The target is the bacterial citrate lyase acyl carrier protein.

Target sequence: MEIRKSAVAGTLESSDVQIMLSAGNNGIEFELVSDVAKQFGDAIKETITDVLNTYGVTDAAVSVVDKGALDMVIRARAIAVVQRALDIVDTPNWEVL

Starting nanobody, numbered sequentially along the chain: QVQLVESGGALVQPGGSLRLSCAASGFISSIMVMRWYRQAPGKEREWVAGIYITVGATSYEDSVKGRFTISRDDARNTVYLQMNSLKPEDTAVYYCAALSLDEDDEYYLHDYWGQGTQVTVSS

Predicted structure:
Amino acid sequence: MEIRKSAVAGTLESSDVQIMLSAGNNGIEFELVSDVAKQFGDAIKETITDVLNTYGVTDAAVSVVDKGALDMVIRARAIAVVQRALDIVDTPNWEVL
Amino acid sequence: QVQLVESGGALVQPGGSLRLSCAASGFISSIMVMRWYRQAPGKEREWVAGIYITVGATSYEDSVKGRFTISRDDARNTVYLQMNSLKPEDTAVYYCAALSLDEDDEYYLHDYWGQGTQVTVSS
Repeated sequence: MEIRKSAVAGTLESSDVQIMLSAGNNGIEFELVSDVAKQFGDAIKETITDVLNTYGVTDAAVSVVDKGALDMVIRARAIAVVQRALDIVDTPNWEVL
Repeated sequence: QVQLVESGGALVQPGGSLRLSCAASGFISSIMVMRWYRQAPGKEREWVAGIYITVGATSYEDSVKGRFTISRDDARNTVYLQMNSLKPEDTAVYYCAALSLDEDDEYYLHDYWGQGTQVTVSS
């Protein structure tokens, strides 16, 4: 599926993550800021990539600011931002719920 | 709405340096991310570098790490790309881009692009 709109989900609050998603043409490319990037940067990217792949997104530019979010929070924000970017918030894919 | 104007493109010799500028105007307080892209003749546009405005974090495509530096001048509302150790492979039109919050819908961003500036690395 292709990115229809550039979108944002999440906040810069403690224990949250802000994810911005826009169109790309060279796979999934990350701009990651995280307090724990050395230890968990790969895991953060993996979680977001798993969500994008679930929605059939293979090319995207992803900007991430992680303020110490748990994996379940990262996953929830990734789902929200990809649904917004694919313009399917009003018509959700029931298979991913 | 946001306008972006690039400048500083030139012909330089291999190993040389060049600084590109991207001046932003209009509703600049809503800009979240600024990026540089480049497009060589006959190739697709590729991402080069980005800066997350609110936290100042920067990132780079692998082939330019250690040679290029993205930075911001708050007083001039300008983002720079300092390019060092330039190679013939860096020859391209360089584009500045911005992601800006939609003023009516906080979940969406607008993409803005400059017109581009030509960088040529040749002996």

All structures and binding changes here are computed predictions, not laboratory observations.

## Trial 1: R35N

Problem: Does R35N loosen the binder's hold?

Solution: Yes, the predicted hold is far weaker. In CDR1, Arg35 forms a salt bridge with target Glu31 and hydrogen-bonds to target Ser22 and Ser63. Short, neutral asparagine probably cannot replace that network, and the variant has no reliable pose.

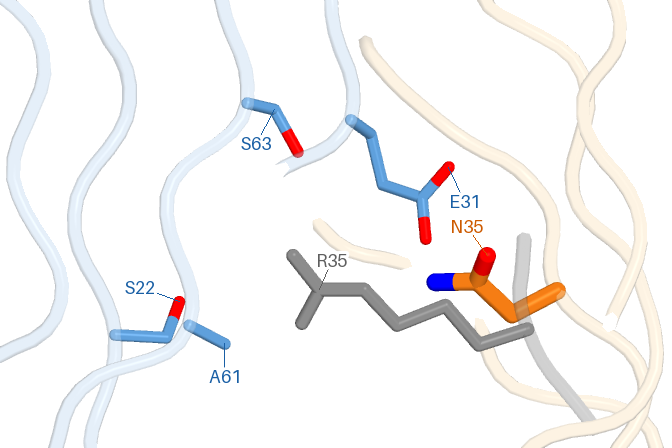
R35N beside target Ser22, Glu31 and Ser63, with the old side chain gray, the new one orange and target residues blue. Throughout, dashed lines are the polar contacts of just the one model drawn; the text goes by what most predictions agree on, which may be fewer bonds.

## Trial 2: R35L/S59N

Problem: Does R35L/S59N improve binding?

Solution: No, predicted binding is much worse, with no convincing pose. Leucine cannot make Arg35's polar bonds, and CDR2's Ser59 also rests against target Glu31, so either swap could be responsible.

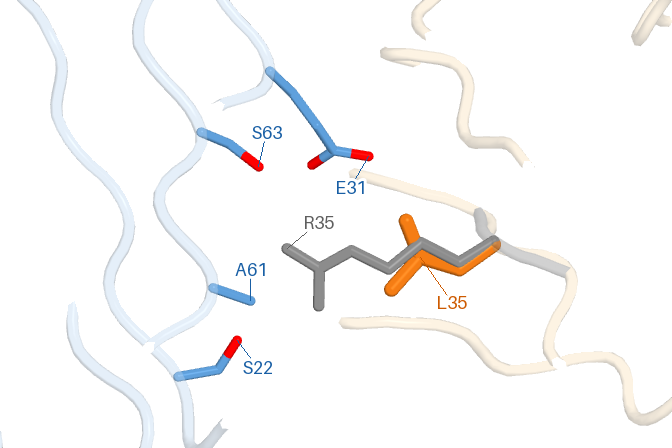
R35L, overlaid on the earlier pose, near target Ser22, Glu31 and Ser63.

## Trial 3: R35G/L109E

Problem: R35G/L109E: good idea or bad idea for binding?

Solution: Bad idea; predicted binding drops sharply, and the pose is uncertain. Glycine removes the arginine side chain, while glutamate brings charge where CDR3's Leu109 nestles against target Ser6, Ala7, Val8 and Met20. Their effects cannot be separated.

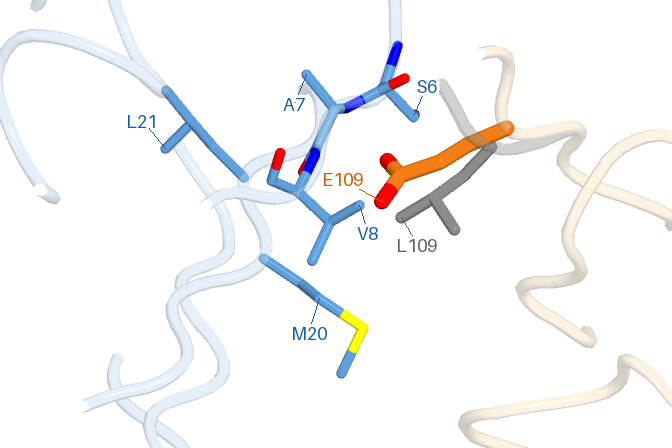
L109E, overlaid on the earlier pose, near target Ser6, Ala7, Val8 and Met20.

## Trial 4: S59L/L101D

Problem: How does S59L/L101D affect complex formation?

Solution: It is predicted to be strongly disfavoured. Binder Ser59 touches target Glu31, while binder Leu101 only grazes target Val8. Added bulk or added charge might hurt, but there is no dependable pose to consult.

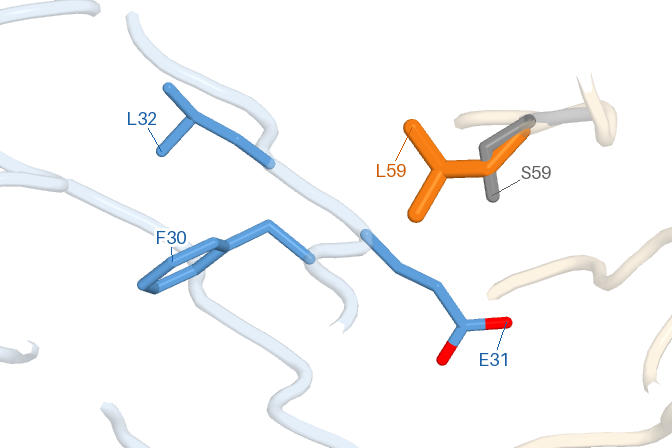
S59L, overlaid on the earlier pose, near target Phe30, Glu31 and Leu32.

## Trial 5: M32G

Problem: Does M32G weaken the binder's grip?

Solution: Yes, the modelled grip weakens, and the binder's placement becomes unclear. CDR1's Met32 lies against target Met20. Glycine presumably gives up that hydrophobic contact and may loosen the loop.

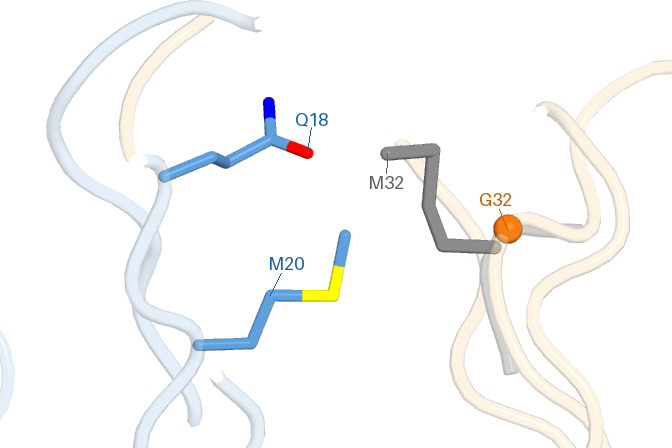
M32G beside target Gln18 and Met20.

## Trial 6: L109N/D111N

Problem: Does L109N/D111N strengthen binding?

Solution: No, computed binding is far worse, without a trustworthy pose. Both original residues hydrogen-bond to target Ser6, Leu109 through its backbone. Making position 109 polar or neutralising Asp111 could disturb this attachment.

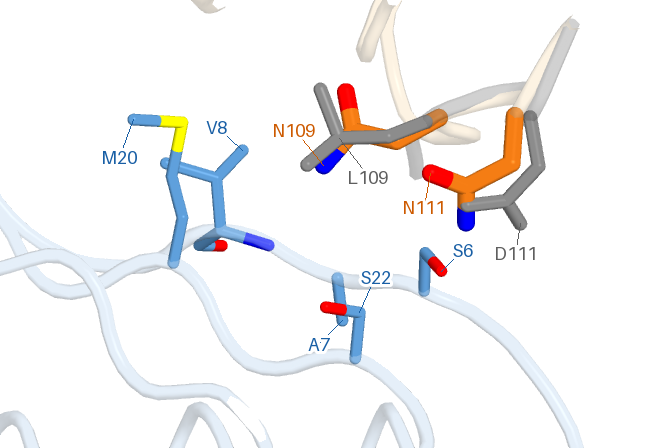
L109N/D111N, overlaid on the earlier pose, near target Ser6, Val8, Met20 and Ser22.

## Trial 7: L109W

Problem: Is L109W a good or bad idea?

Solution: Bad; expected affinity falls steeply. Tryptophan may be too large for leucine's place beside target Ala7, Val8 and Met20, though the pose is too uncertain to tell. The starting sequence remains the working design.

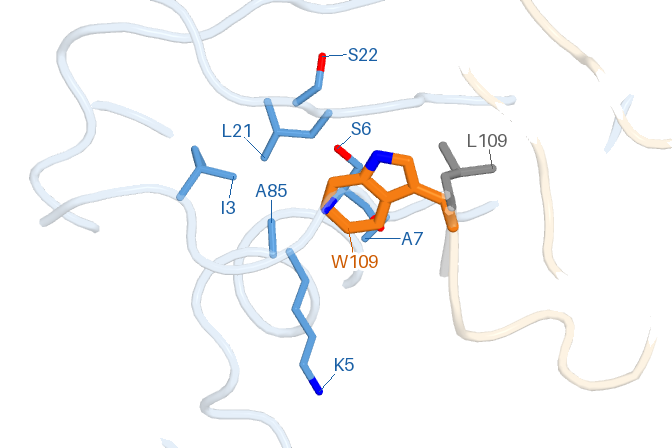
L109W, overlaid on the earlier pose, near target Lys5, Ser6, Ala7 and Leu21.

## Trial 8: Y52Q

Problem: What does Y52Q do to complex formation?

Solution: It is predicted to favour it, and joins the working design. CDR2's Tyr52 leans on target Met20 and Val65, whereas glutamine hydrogen-bonds to the backbone of target Glu31 and Val64. Binder Val55 also gains contact with target Val65. These gains seem to outweigh losing the ring.

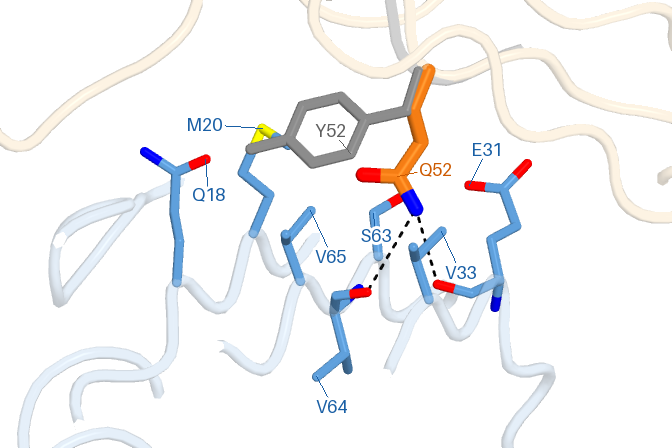
Y52Q among target Met20, Glu31, Val64 and Val65.

## Trial 9: Y107F/L109G

Problem: Does Y107F/L109G reduce the binder's hold?

Solution: No, the predicted hold is about the same, and neither swap is kept. Both positions retain their backbone hydrogen bonds, to target Val8 and Ser6 respectively, and phenylalanine still touches target Arg84. Leucine's packing disappears, as does binder Tyr108's contact with target Ala7. Perhaps compensating, binder Leu99 meets target Met20 and binder Asp111 hydrogen-bonds to target Ser22.

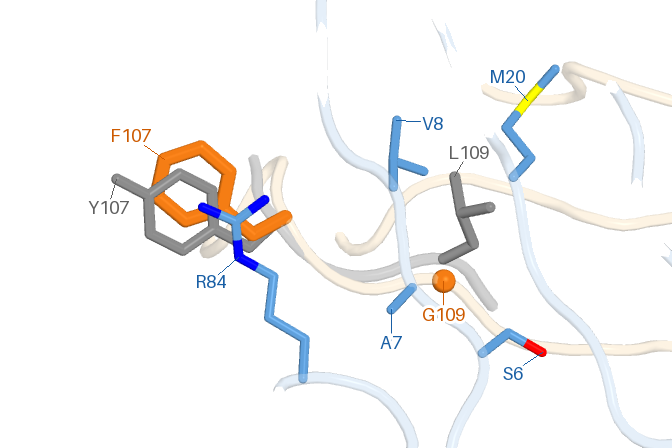
Y107F/L109G beside target Ser6, Val8, Met20 and Arg84.

## Trial 10: G50Y

Problem: Does G50Y improve binding?

Solution: No, modelled binding is much worse. Gly50 hardly reaches target Glu31, while tyrosine presses against it and hydrogen-bonds to target Ser63. However, binder Arg35 loses its bonds to target Ser22 and Ser63, and binder Arg45 its backbone bond to target Asn25. The ring apparently displaces better contacts than it adds.

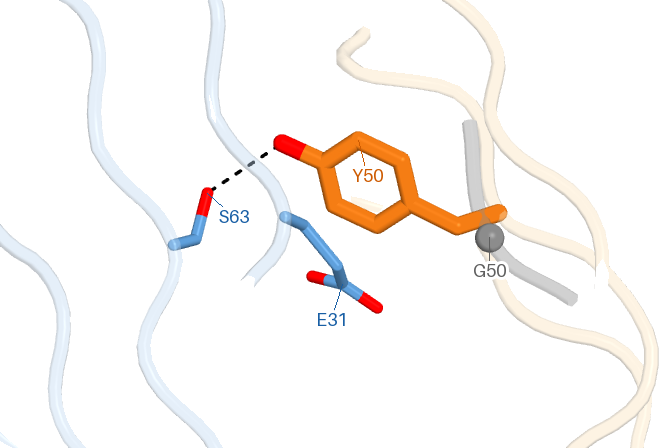
G50Y beside target Glu31 and Ser63.

## Trial 11: Q52I

Problem: Q52I: good move or bad move?

Solution: Good move; predicted affinity rises, and the working design takes Ile52. Glutamine's bonds to the target backbone give way to packing against target Glu31, Ser63 and Val65. A nonpolar side chain may suit this strand surface because it sheds water more cheaply.

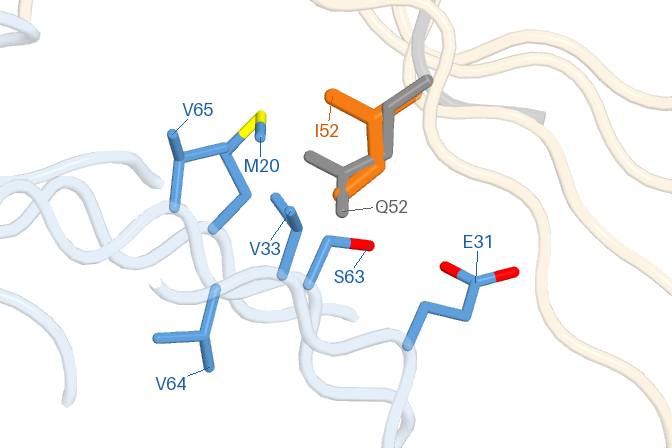
Q52I among target Glu31, Ser63, Val64 and Val65.

## Trial 12: Y107E

Problem: How does complex formation respond to Y107E?

Solution: It is predicted to be heavily disfavoured. Glutamate keeps tyrosine's backbone bond to target Val8 and its contact with target Arg84, even adding a salt bridge there. The contacts do not explain the loss.

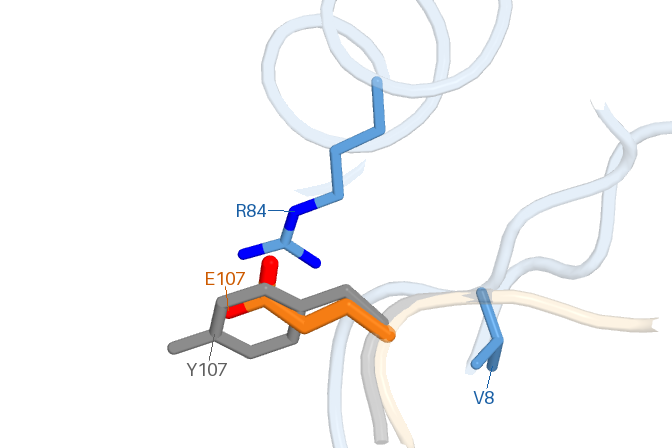
Y107E beside target Val8 and Arg84.

## Trial 13: G56D/H110N

Problem: Does G56D/H110N loosen the binder's grip?

Solution: No, the computed grip is firmer, and both swaps are kept. Asn110 hydrogen-bonds to target Lys5, where histidine had no lasting partner, and binder Val55 reaches target Leu12. Position 56 makes no stable contact either way, but could shape its loop, so neither swap gets sole credit.

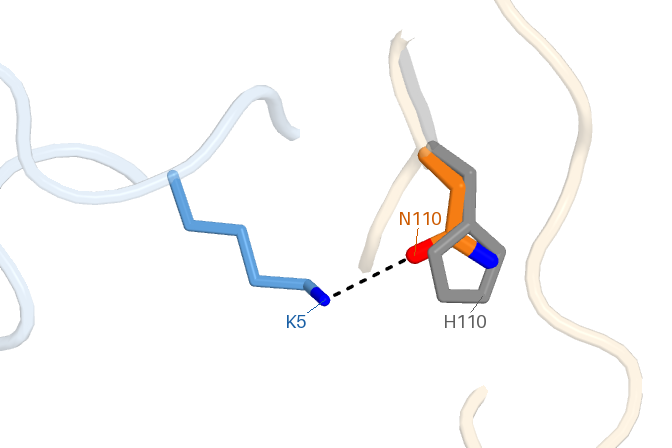
H110N beside target Lys5.

## Trial 14: Y107E

Problem: Does Y107E improve binding in the updated working design?

Solution: No, it is predicted to be roughly neutral and is not kept. The salt bridge to target Arg84 appears again, while binder Val55 loses target Leu12. The same local contacts accompanied a large penalty earlier, suggesting that the surrounding sequence matters.

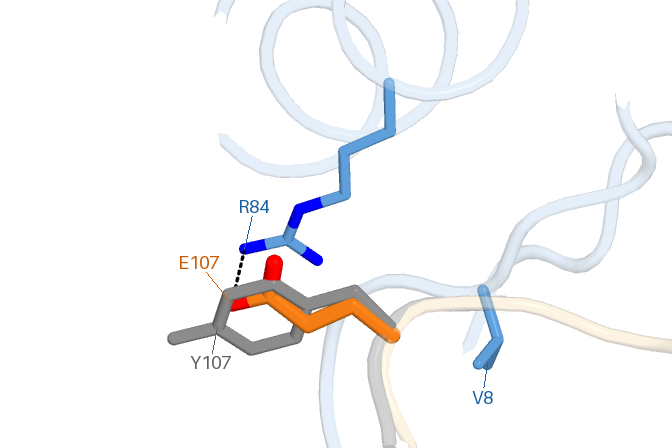
Y107E with target Val8 and Arg84.

## Trial 15: A57G/D105N

Problem: Is A57G/D105N a good or bad idea?

Solution: Good; expected affinity rises, and both swaps enter the working design. Trimming Ala57 nearly removes its contact with target Val33, which binder Val55 now touches. Position 105 has no persistent partner before or after. Loop repacking or reduced negative charge could explain the gain.

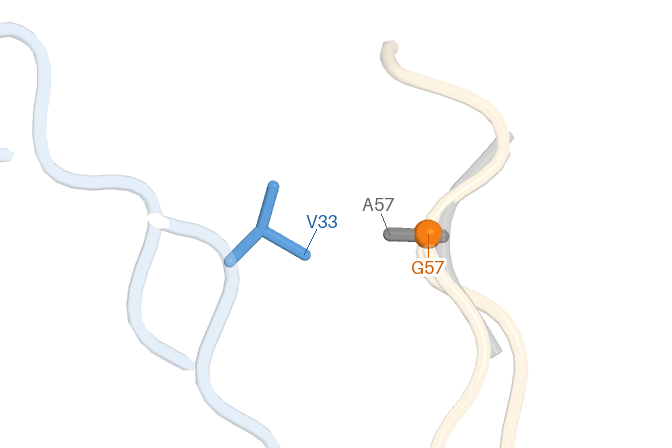
A57G beside target Val33.

## Trial 16: I52F

Problem: What does I52F do to complex formation?

Solution: It is predicted to leave it about unchanged, so Ile52 stays. Phenylalanine keeps the contacts with target Ser63 and Val65 and adds target Met20, Glu31, Val33 and Val64, while binder Leu99 loses target Ser22. The broader footprint brings no evident benefit.

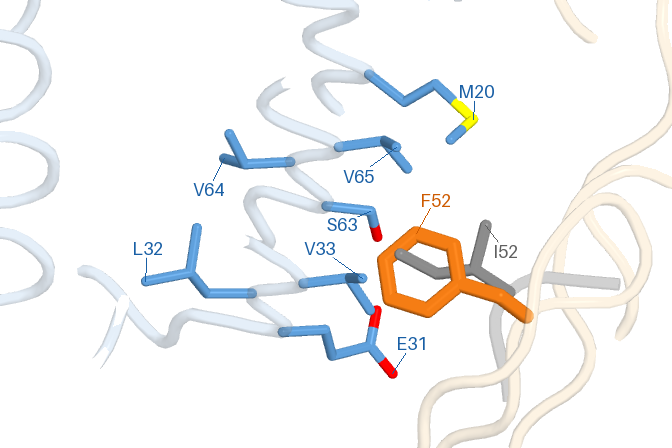
I52F among target Met20, Glu31, Val33, Ser63 and Val65.

## Trial 17: R35N/G50R

Problem: Does R35N/G50R weaken the binder's hold?

Solution: Yes, the predicted hold is greatly reduced. Arg50 takes over the salt bridge to target Glu31, but Asn35 abandons target Ser22 and Ser63. Binder Trp47 loses its hydrogen bond to target Glu31 and contact with target Glu29, and binder Arg45 releases target Asn25. Relocating the charge apparently cannot rebuild the network.

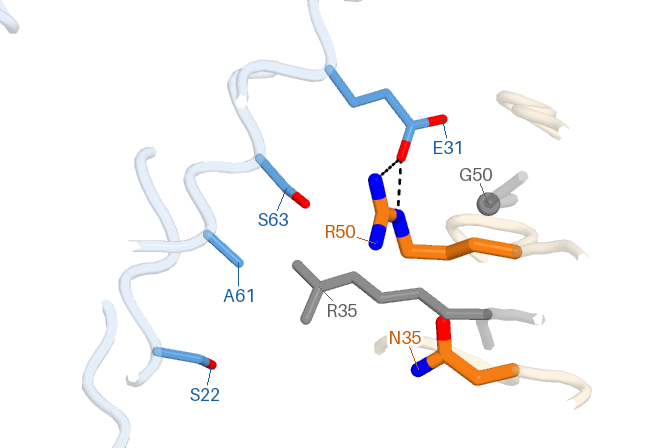
R35N/G50R beside target Ser22, Glu31 and Ser63.

## What this target wants

The best design comes from trial 15. It carries Y52I/G56D/A57G/D105N/H110N and is predicted to bind far better than the start.

Final sequence: QVQLVESGGALVQPGGSLRLSCAASGFISSIMVMRWYRQAPGKEREWVAGIIITVDGTSYEDSVKGRFTISRDDARNTVYLQMNSLKPEDTAVYYCAALSLDEDNEYYLNDYWGQGTQVTVSS

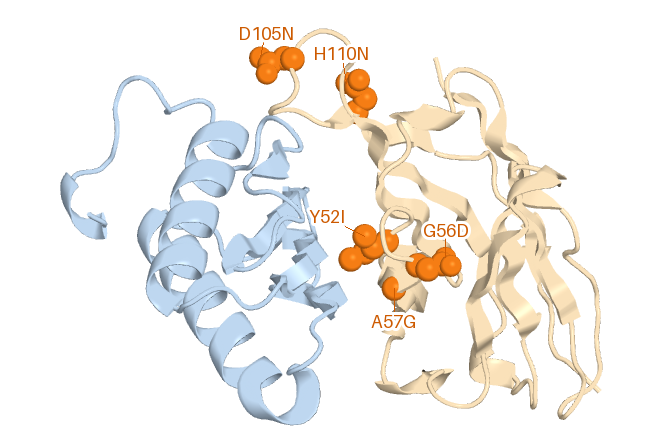
The final complex, with the target pale blue, the binder pale orange and side chains that differ from the start as orange spheres.

The predictions favour arginine at binder position 35, linking target Ser22, Glu31 and Ser63, with binder Trp47 and Ser59 also meeting that glutamate. Nearby, they favour hydrophobic packing: binder Met32 and Val33 on target Met20, isoleucine or phenylalanine at 52 on target Ser63 and Val65, and binder Val55 on target Val33 and Val65.

In CDR3, they favour backbone pairing of positions 107 and 109 with target Val8 and Ser6. An aromatic residue at 107 and leucine at 109 are the safer choices, although Y107F/L109G is tolerated. G56D/H110N and A57G/D105N are supported only as pairs, and Asn110's bond to target Lys5 is absent from the final model.

The predictions argue against replacing Arg35, stripping Met32, or adding bulk at 50 or 109. An extra salt bridge or a wider contact patch does not by itself make a better design.